Student: The target is the carrier domain of the non-reducing polyketide synthase Preu3 from Preussia isomera: VDYLAQVKALLHKVSDVPIDTIQKDSTLDDLGIDSLMVMEVQTEVHSEFQLTIPNKDWATLETPGKLAEYLAKTL

The starting nanobody, numbered sequentially along its chain, is: QVQLQESGGGSVQAGGSLTLSCAASGYTSGISGVGWFRQAPGKENEGVAAIRFSNGRTTYADSVKGRFTISRDNAKDTVYLRMNSLKPEDTAIYYCASSYAKRRHAFLFEYWGQGTQVTVSS

Predicted complex (target, then binder):
């Protein structure tokens, strides 16, 4: 399953960044997504997928594509 | 750089309440907000609640919604976590954490307190 569209929707929900500016390889820093918004993404991932991603893994998930790939591998 | 110190932990029986404090000191200008995290033995560190300083927006983990309230004392650079209806599964070391708003590479919070133990007995 390709989770990229769902990841873009979650990022839009927490940040109001326009969804069409969120690309697979955009860094979260370049999108203006800060650590508080990432925490909001964490709560949405838990709510939607019943998944708590370890902090060490979050450090590697710098782009929407990497988060989507992580979800595909883990779920 | 900012320094964070938690206080207010302790032991309570299930159904009880505690309020944790996170005092920020040092270079506090420009921090984006405060998040509370917890780590129970053998479990991953998980986010509990956060407050954004620019607009007061709050976020809560589903497991604590309706029971925990995060708030800020505007005068004292102190953030509180009021925890009601505590359950044994809330037992953990609780940490507060923060980052500066202009930190471009901080996908996670950079600055962490030392932690305060909360123990909820049945």
């Amino acid at each position: 399953v390709d989770y990229l569209a769902q990841v873009k929707a979650l990022l839009h929900k927490v940040s109001d960044v326009p969804i069409d500016t969120i690309q697979k390889d955009s860094t979260l820093d370049d999108l203006g997504i800060d650590s508080l918004m990432v925490m909001e993404v964490q709560t949405e991932v838990h709510s939607e997928f019943q998944l708590t991603i370890p902090n060490k893994d979050w450090a590697t998930l710098e782009t929407p594509g990497k988060l989507a790939e992580y979800l595909a591998k883990t779920l | 750089q900012v320094q964070l110190q938690e206080s207010g932990g302790g032991s309570v029986q299930a159904g009880g309440s505690l309020t944790l404090s996170c005092a920020a000191s040092g270079y506090t200008s420009g921090i984006s907000g405060v998040g509370w995290f917890r780590q129970a033995p053998g479990k991953e560190n998980e986010g509990v609640a956060a407050i954004r300083f620019s607009n007061g927006r709050t976020t809560y983990a589903d497991s604590v919604k309706g029971r925990f309230t995060i708030s800020r004392d505007n005068a004292k650079d102190t953030v509180y976590l009021r925890m009601n209806s505590l359950k044994p599964e809330d037992t953990a070391i609780y940490y507060c954490a923060s980052s500066y708003a202009k930190r471009r590479h901080a996908f996670l919070f950079e600055y962490w307190g030392q932690g305060t133990q909360v123990t909820v007995s049945s």

Tutor: Every structure and binding outcome we discuss is computed rather than measured.

Student: Will the target be bound less tightly after R52Q?

Tutor: Yes, less tightly, the prediction says. The binder's Arg52, in CDR2, forms a salt bridge with target Asp34 and rests against Leu36. Glutamine is shorter and uncharged, and with it no reliable pose emerges, suggesting that arginine helps anchor the complex.

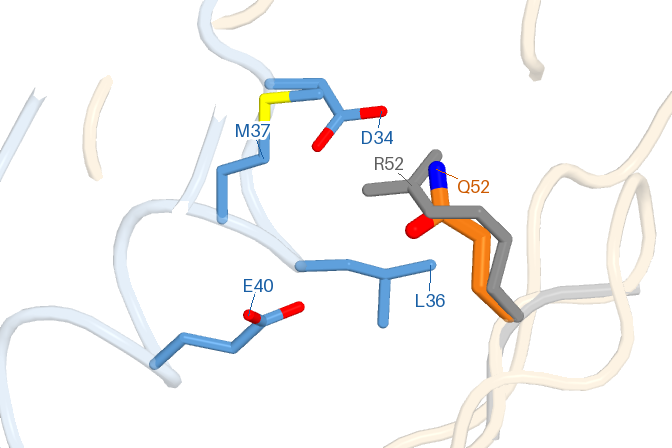
R52Q overlaid on the parent's pose near target Asp34 and Leu36, with the old side chain gray, the new one orange and target residues blue. Dashes in these pictures mark polar contacts in a single prediction; only those that persist from model to model count as bonds in the text.

Student: With A106S, is binding tightened or loosened?

Tutor: Seemingly neither, in the model. Ala106 in CDR3 only grazes target Asp29 and Ser35. Serine lies against target Ala59 instead, and binder Arg104 gains contact with target Asp34, apparently to no net benefit. The starting design remains the parent.

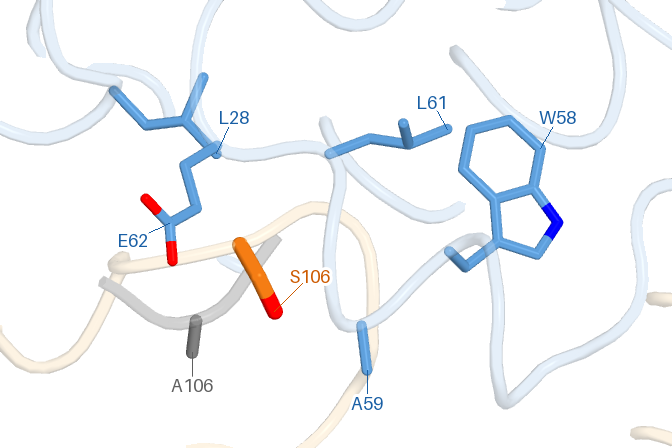
A106S near target Trp58 and Ala59, with the parent overlaid on the new pose.

Student: What's the verdict on S32N?

Tutor: Favourable: predicted binding improves greatly. Ser32 in CDR1 merely brushes target Leu36. Asparagine packs against it and hydrogen-bonds to target Asp34 and Ser35, while binder Ser99 also gains a bond to Ser35. The longer side chain seems to reach partners that serine cannot. This candidate becomes the parent.

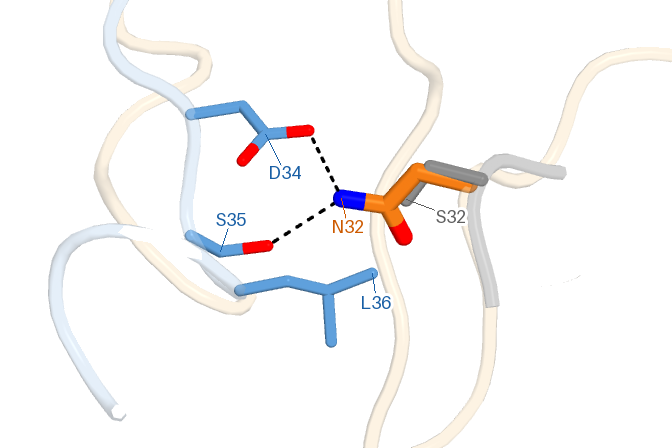
S32N beside target Asp34, Ser35 and Leu36.

Student: Consider A106R with F109P. Does the pair raise, lower, or preserve binding?

Tutor: Lowers it sharply, by prediction. In this parent, Ala106 bonds through its backbone to target Asp29 and Ser35, and Phe109, also in CDR3, covers Ser35, Leu36 and Met39. Both replacements make only glancing contact, and despite gains elsewhere, binder Asn32 loses its bond to target Asp34. Proline may strip away nonpolar cover and distort the loop, but the substitutions aren't tested separately.

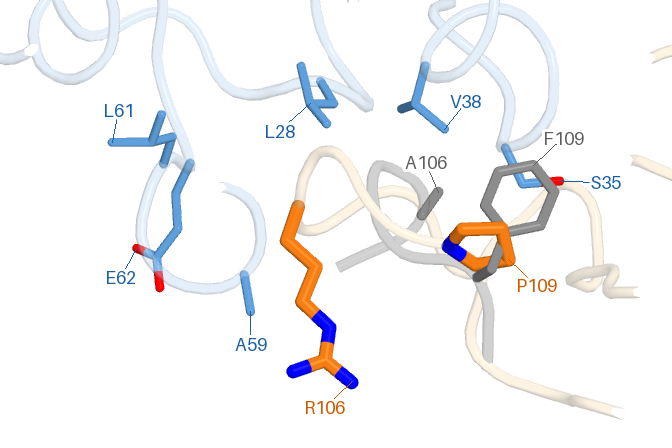
A106R and F109P near target Leu28, Ser35 and Val38, with the parent overlaid on the new pose.

Student: If you tried R52K with T59A, what outcome would you anticipate?

Tutor: A steep predicted decline, with no dependable pose. In the parent, Arg52 pairs with target Asp34, and Thr59 in CDR2 leans on target Glu40. Lysine keeps the charge but lacks arginine's flat, multiply bonding tip, and alanine offers less surface. Either change could be responsible.

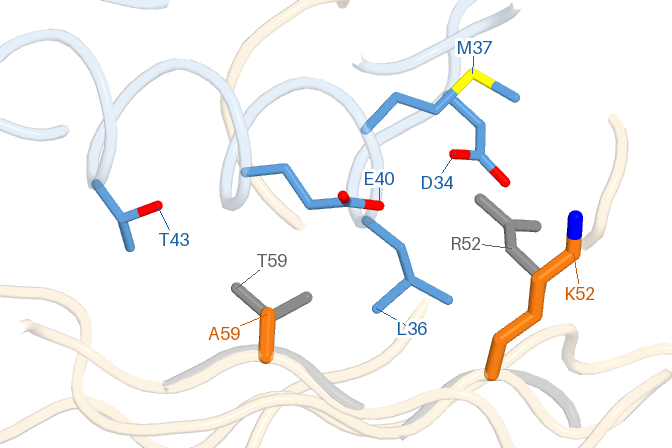
R52K and T59A overlaid on the parent's pose near target Asp34, Leu36 and Glu40.

Student: Will the target be bound less tightly after A106S with F107W?

Tutor: No, more tightly, as modelled. Phe107 in CDR3 sits against target Leu28, Asp29 and Glu62. Tryptophan keeps those, reaches Val38 and hydrogen-bonds to the backbone of target Trp58, which phenylalanine's ring cannot do. Ser106 retains alanine's backbone bonds and adds a side-chain bond to Asp29, while binder Leu108 settles against Trp58. A106S alone was neutral, but in a different parent, so the credit stays shared. Both carry forward.

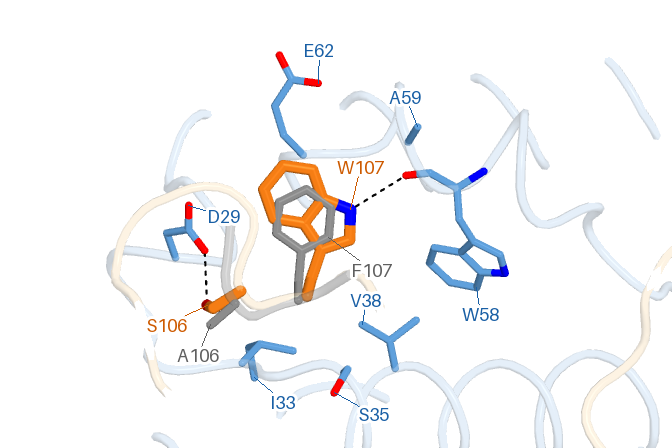
F107W and A106S near target Asp29, Val38, Trp58 and Glu62.

Student: With R52Y and T59V, is binding tightened or loosened?

Tutor: Loosened, by the look of the prediction. Tyr52 keeps arginine's contact with target Leu36 and hydrogen-bonds to Glu40 and the Met37 backbone, but the Asp34 salt bridge is gone. Val59 touches target Glu40 as threonine does. The new bonds may be poor compensation for the charge pair, though valine could contribute.

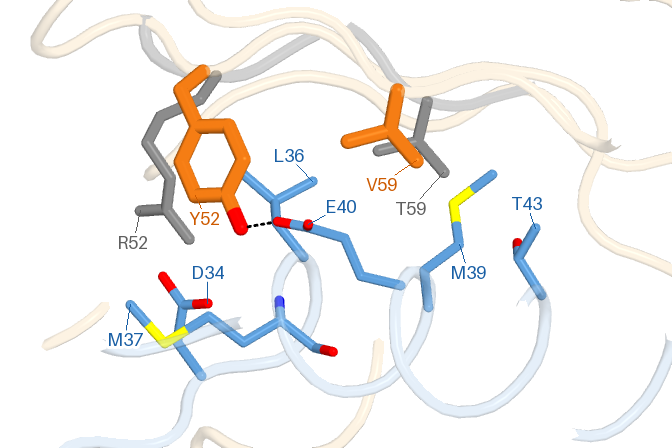
R52Y and T59V near target Asp34, Leu36, Met37 and Glu40.

Student: What's the verdict on R57Y with L108M?

Tutor: Unfavourable, with weaker predicted binding. Arg57 in CDR2 has a salt bridge to target Glu40, which tyrosine hardly reaches. Leu108 in CDR3 contacts target Trp58 and Ala59, whereas methionine keeps only Ala59, and binder Trp107 loses its bond to Trp58. Either the missing charge or the altered fit could matter.

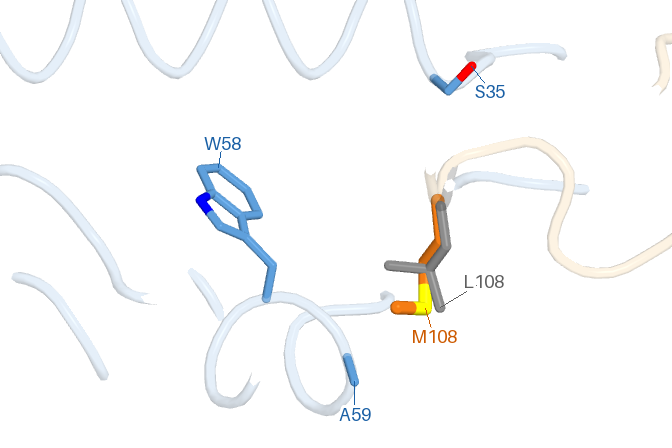
L108M beside target Trp58 and Ala59.

Student: Consider N32Q with T59L. Does that raise, lower, or preserve binding?

Tutor: Preserves it, according to the model. Gln32 still bonds to target Asp34 but gives up asparagine's contacts with Ser35 and Leu36. Leu59 keeps threonine's contact with target Glu40 and adds Met39. A loss and a gain may cancel, or both may be minor. The parent stays.

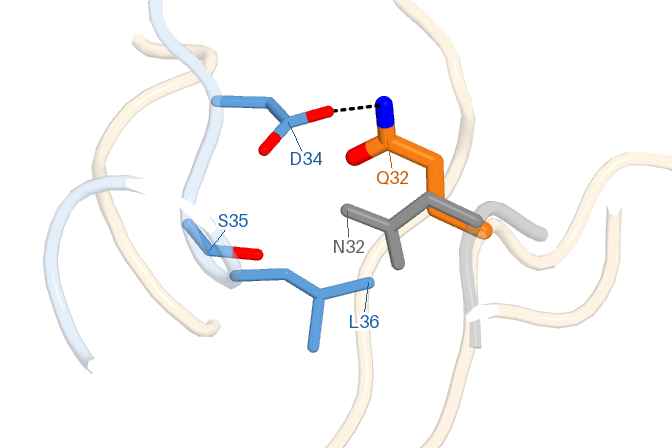
N32Q beside target Asp34, Ser35 and Leu36.

Student: If you tried N32L with S106R, what would you anticipate?

Tutor: Essentially no predicted change. Leu32 trades asparagine's hydrogen bonds for packing on target Asp34 and Leu36. Arg106 loses serine's side-chain bond but keeps the backbone bonds and lies along target Asp29, Gly32, Ile33 and Asp34. Packing can apparently substitute here, and arginine's fit makes proline the likelier trouble in the earlier A106R, F109P candidate. Neither substitution is kept.

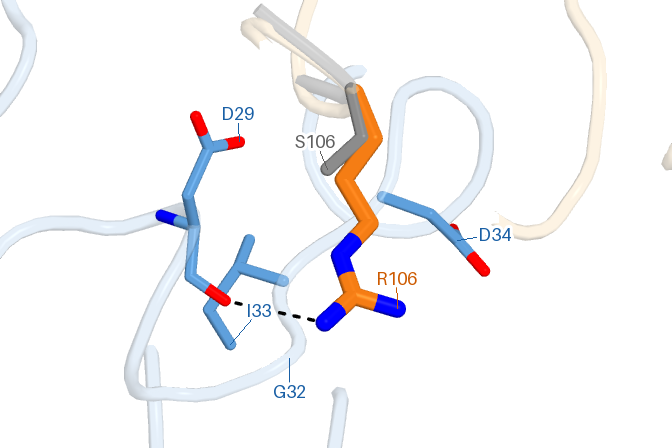
S106R alongside target Asp29, Gly32, Ile33 and Asp34.

Student: Will the target be bound less tightly after N32R with W107L?

Tutor: Yes, far less tightly, in the prediction. Arg32 loses asparagine's bonds and just skims target Leu36. Leu107 still meets target Leu28, Val38 and Glu62, but lacks tryptophan's Asp29 contact and Trp58 bond. The backbones of binder His105 and Ser106 also let go of Asp29. Arginine may be too long and leucine too small.

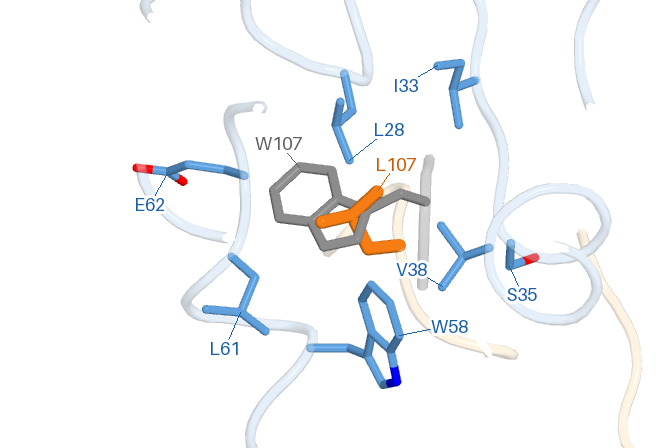
W107L near target Leu28, Val38, Trp58 and Glu62.

Student: With R103L and L108H, is binding tightened or loosened?

Tutor: Much loosened, by the look of the model. Arg103 in CDR3 forms a salt bridge with target Asp30, while leucine finds no lasting contact. The more polar His108 leaves target Trp58 and scarcely meets Ala59. Binder Ser106 and Trp107 lose some of their hold on target Asp29 too, so the effect seems to spread along the loop.

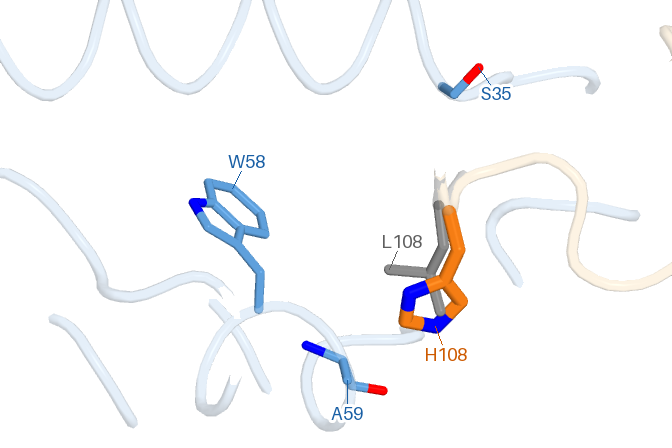
L108H near target Ser35, Trp58 and Ala59.

Student: What's the verdict on T59H with E110D?

Tutor: Favourable: computed binding improves. His59 keeps threonine's packing on target Glu40 and adds a hydrogen bond to Thr43. The binder's framework joins in, with the Asn45 and Gly47 backbones bonding to target Gln42 and Ala61 touching Thr43. Position 110 in CDR3 has no steady contact either way, so histidine offers the clearer explanation, though aspartate could act indirectly. Both enter the parent.

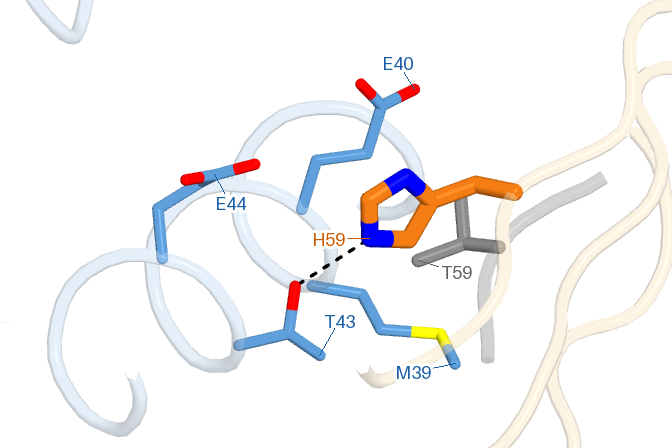
T59H beside target Glu40 and Thr43.

Student: Consider G35E with R52F. Does that raise, lower, or preserve binding?

Tutor: Lowers it greatly in the prediction, leaving no trustworthy pose. Binder Gly35 in CDR1 lies just within reach of target Leu36 and Met39, so glutamate may crowd a charge against nonpolar side chains. Phenylalanine, meanwhile, cannot make Arg52's salt bridge to target Asp34. Their shares can't be separated.

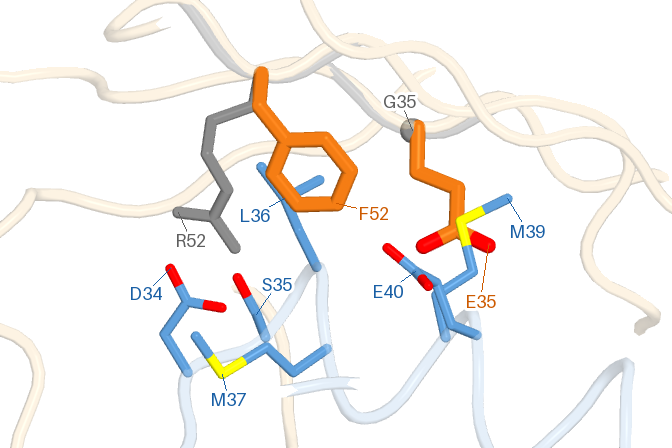
R52F and G35E overlaid on the parent's pose near target Asp34, Leu36 and Met39.

Student: If you tried N32S with S99E, what would you anticipate?

Tutor: A large predicted decline. Returning to Ser32 forfeits asparagine's contacts with target Asp34, Ser35 and Leu36. Glu99 in CDR3 keeps serine's bond to Ser35 but puts a negative charge beside Asp34, where repulsion is likely. The framework's contacts with target Gln42 and Thr43 also disappear.

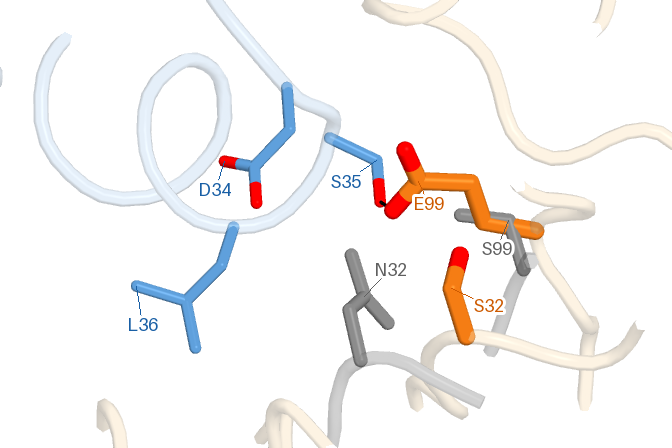
S99E and N32S near target Asp34, Ser35 and Leu36.

Student: Will the target be bound less tightly after V34A with R103K?

Tutor: Yes, less tightly, as computed. Binder Val34 in CDR1 grazes target Leu36, and alanine loses that touch. Arg103 in this parent only brushes target Asp29, as does lysine. These small differences explain little, but binder Asn32 loses its contacts with target Asp34, Ser35 and Leu36, so valine perhaps helps position CDR1.

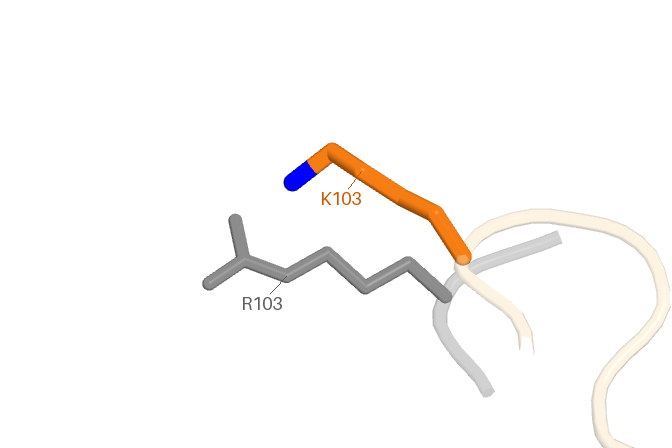
R103K, with no target residue close enough to be drawn.

Student: Which design comes out best overall?

Tutor: The one carrying S32N, T59H, A106S, F107W and E110D. It has a confidently modelled interface and is predicted to bind far better than the start: QVQLQESGGGSVQAGGSLTLSCAASGYTSGINGVGWFRQAPGKENEGVAAIRFSNGRTHYADSVKGRFTISRDNAKDTVYLRMNSLKPEDTAIYYCASSYAKRRHSWLFDYWGQGTQVTVSS

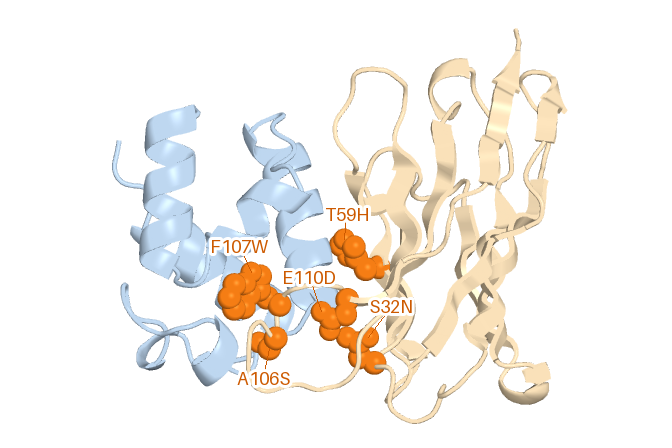
The whole final complex, with the target pale blue, the binder pale orange and side chains that differ from the start as orange spheres.

Student: So what does this target want from a binder?

Tutor: Around target Asp34, Ser35 and Leu36, the predictions favour arginine at binder position 52, a small polar Ser99, and a medium-sized side chain at 32. Asparagine has the clearest support there, though glutamine and leucine are tolerated in paired substitutions.

In CDR3, they favour Trp107 for its broad packing and its bond to the target's Trp58 backbone, Leu108 against Trp58 and Ala59, and Phe109 over Leu36 and Met39. Position 106 accepts different side chains, seemingly provided its backbone still bonds to target Asp29 and Ser35. Along the target helix bearing Glu40 and Thr43, they favour a positive Arg57 and a hydrogen-bonding His59, with the framework close by.

They disfavour replacing Arg52, as every such candidate fares worse, even with lysine. On the less certain evidence of paired substitutions, they also argue against acidic side chains at binder positions 35 and 99, shrinking Val34 or Trp107, arginine at 32, and trading away the nonpolar fit of Leu108 and Phe109.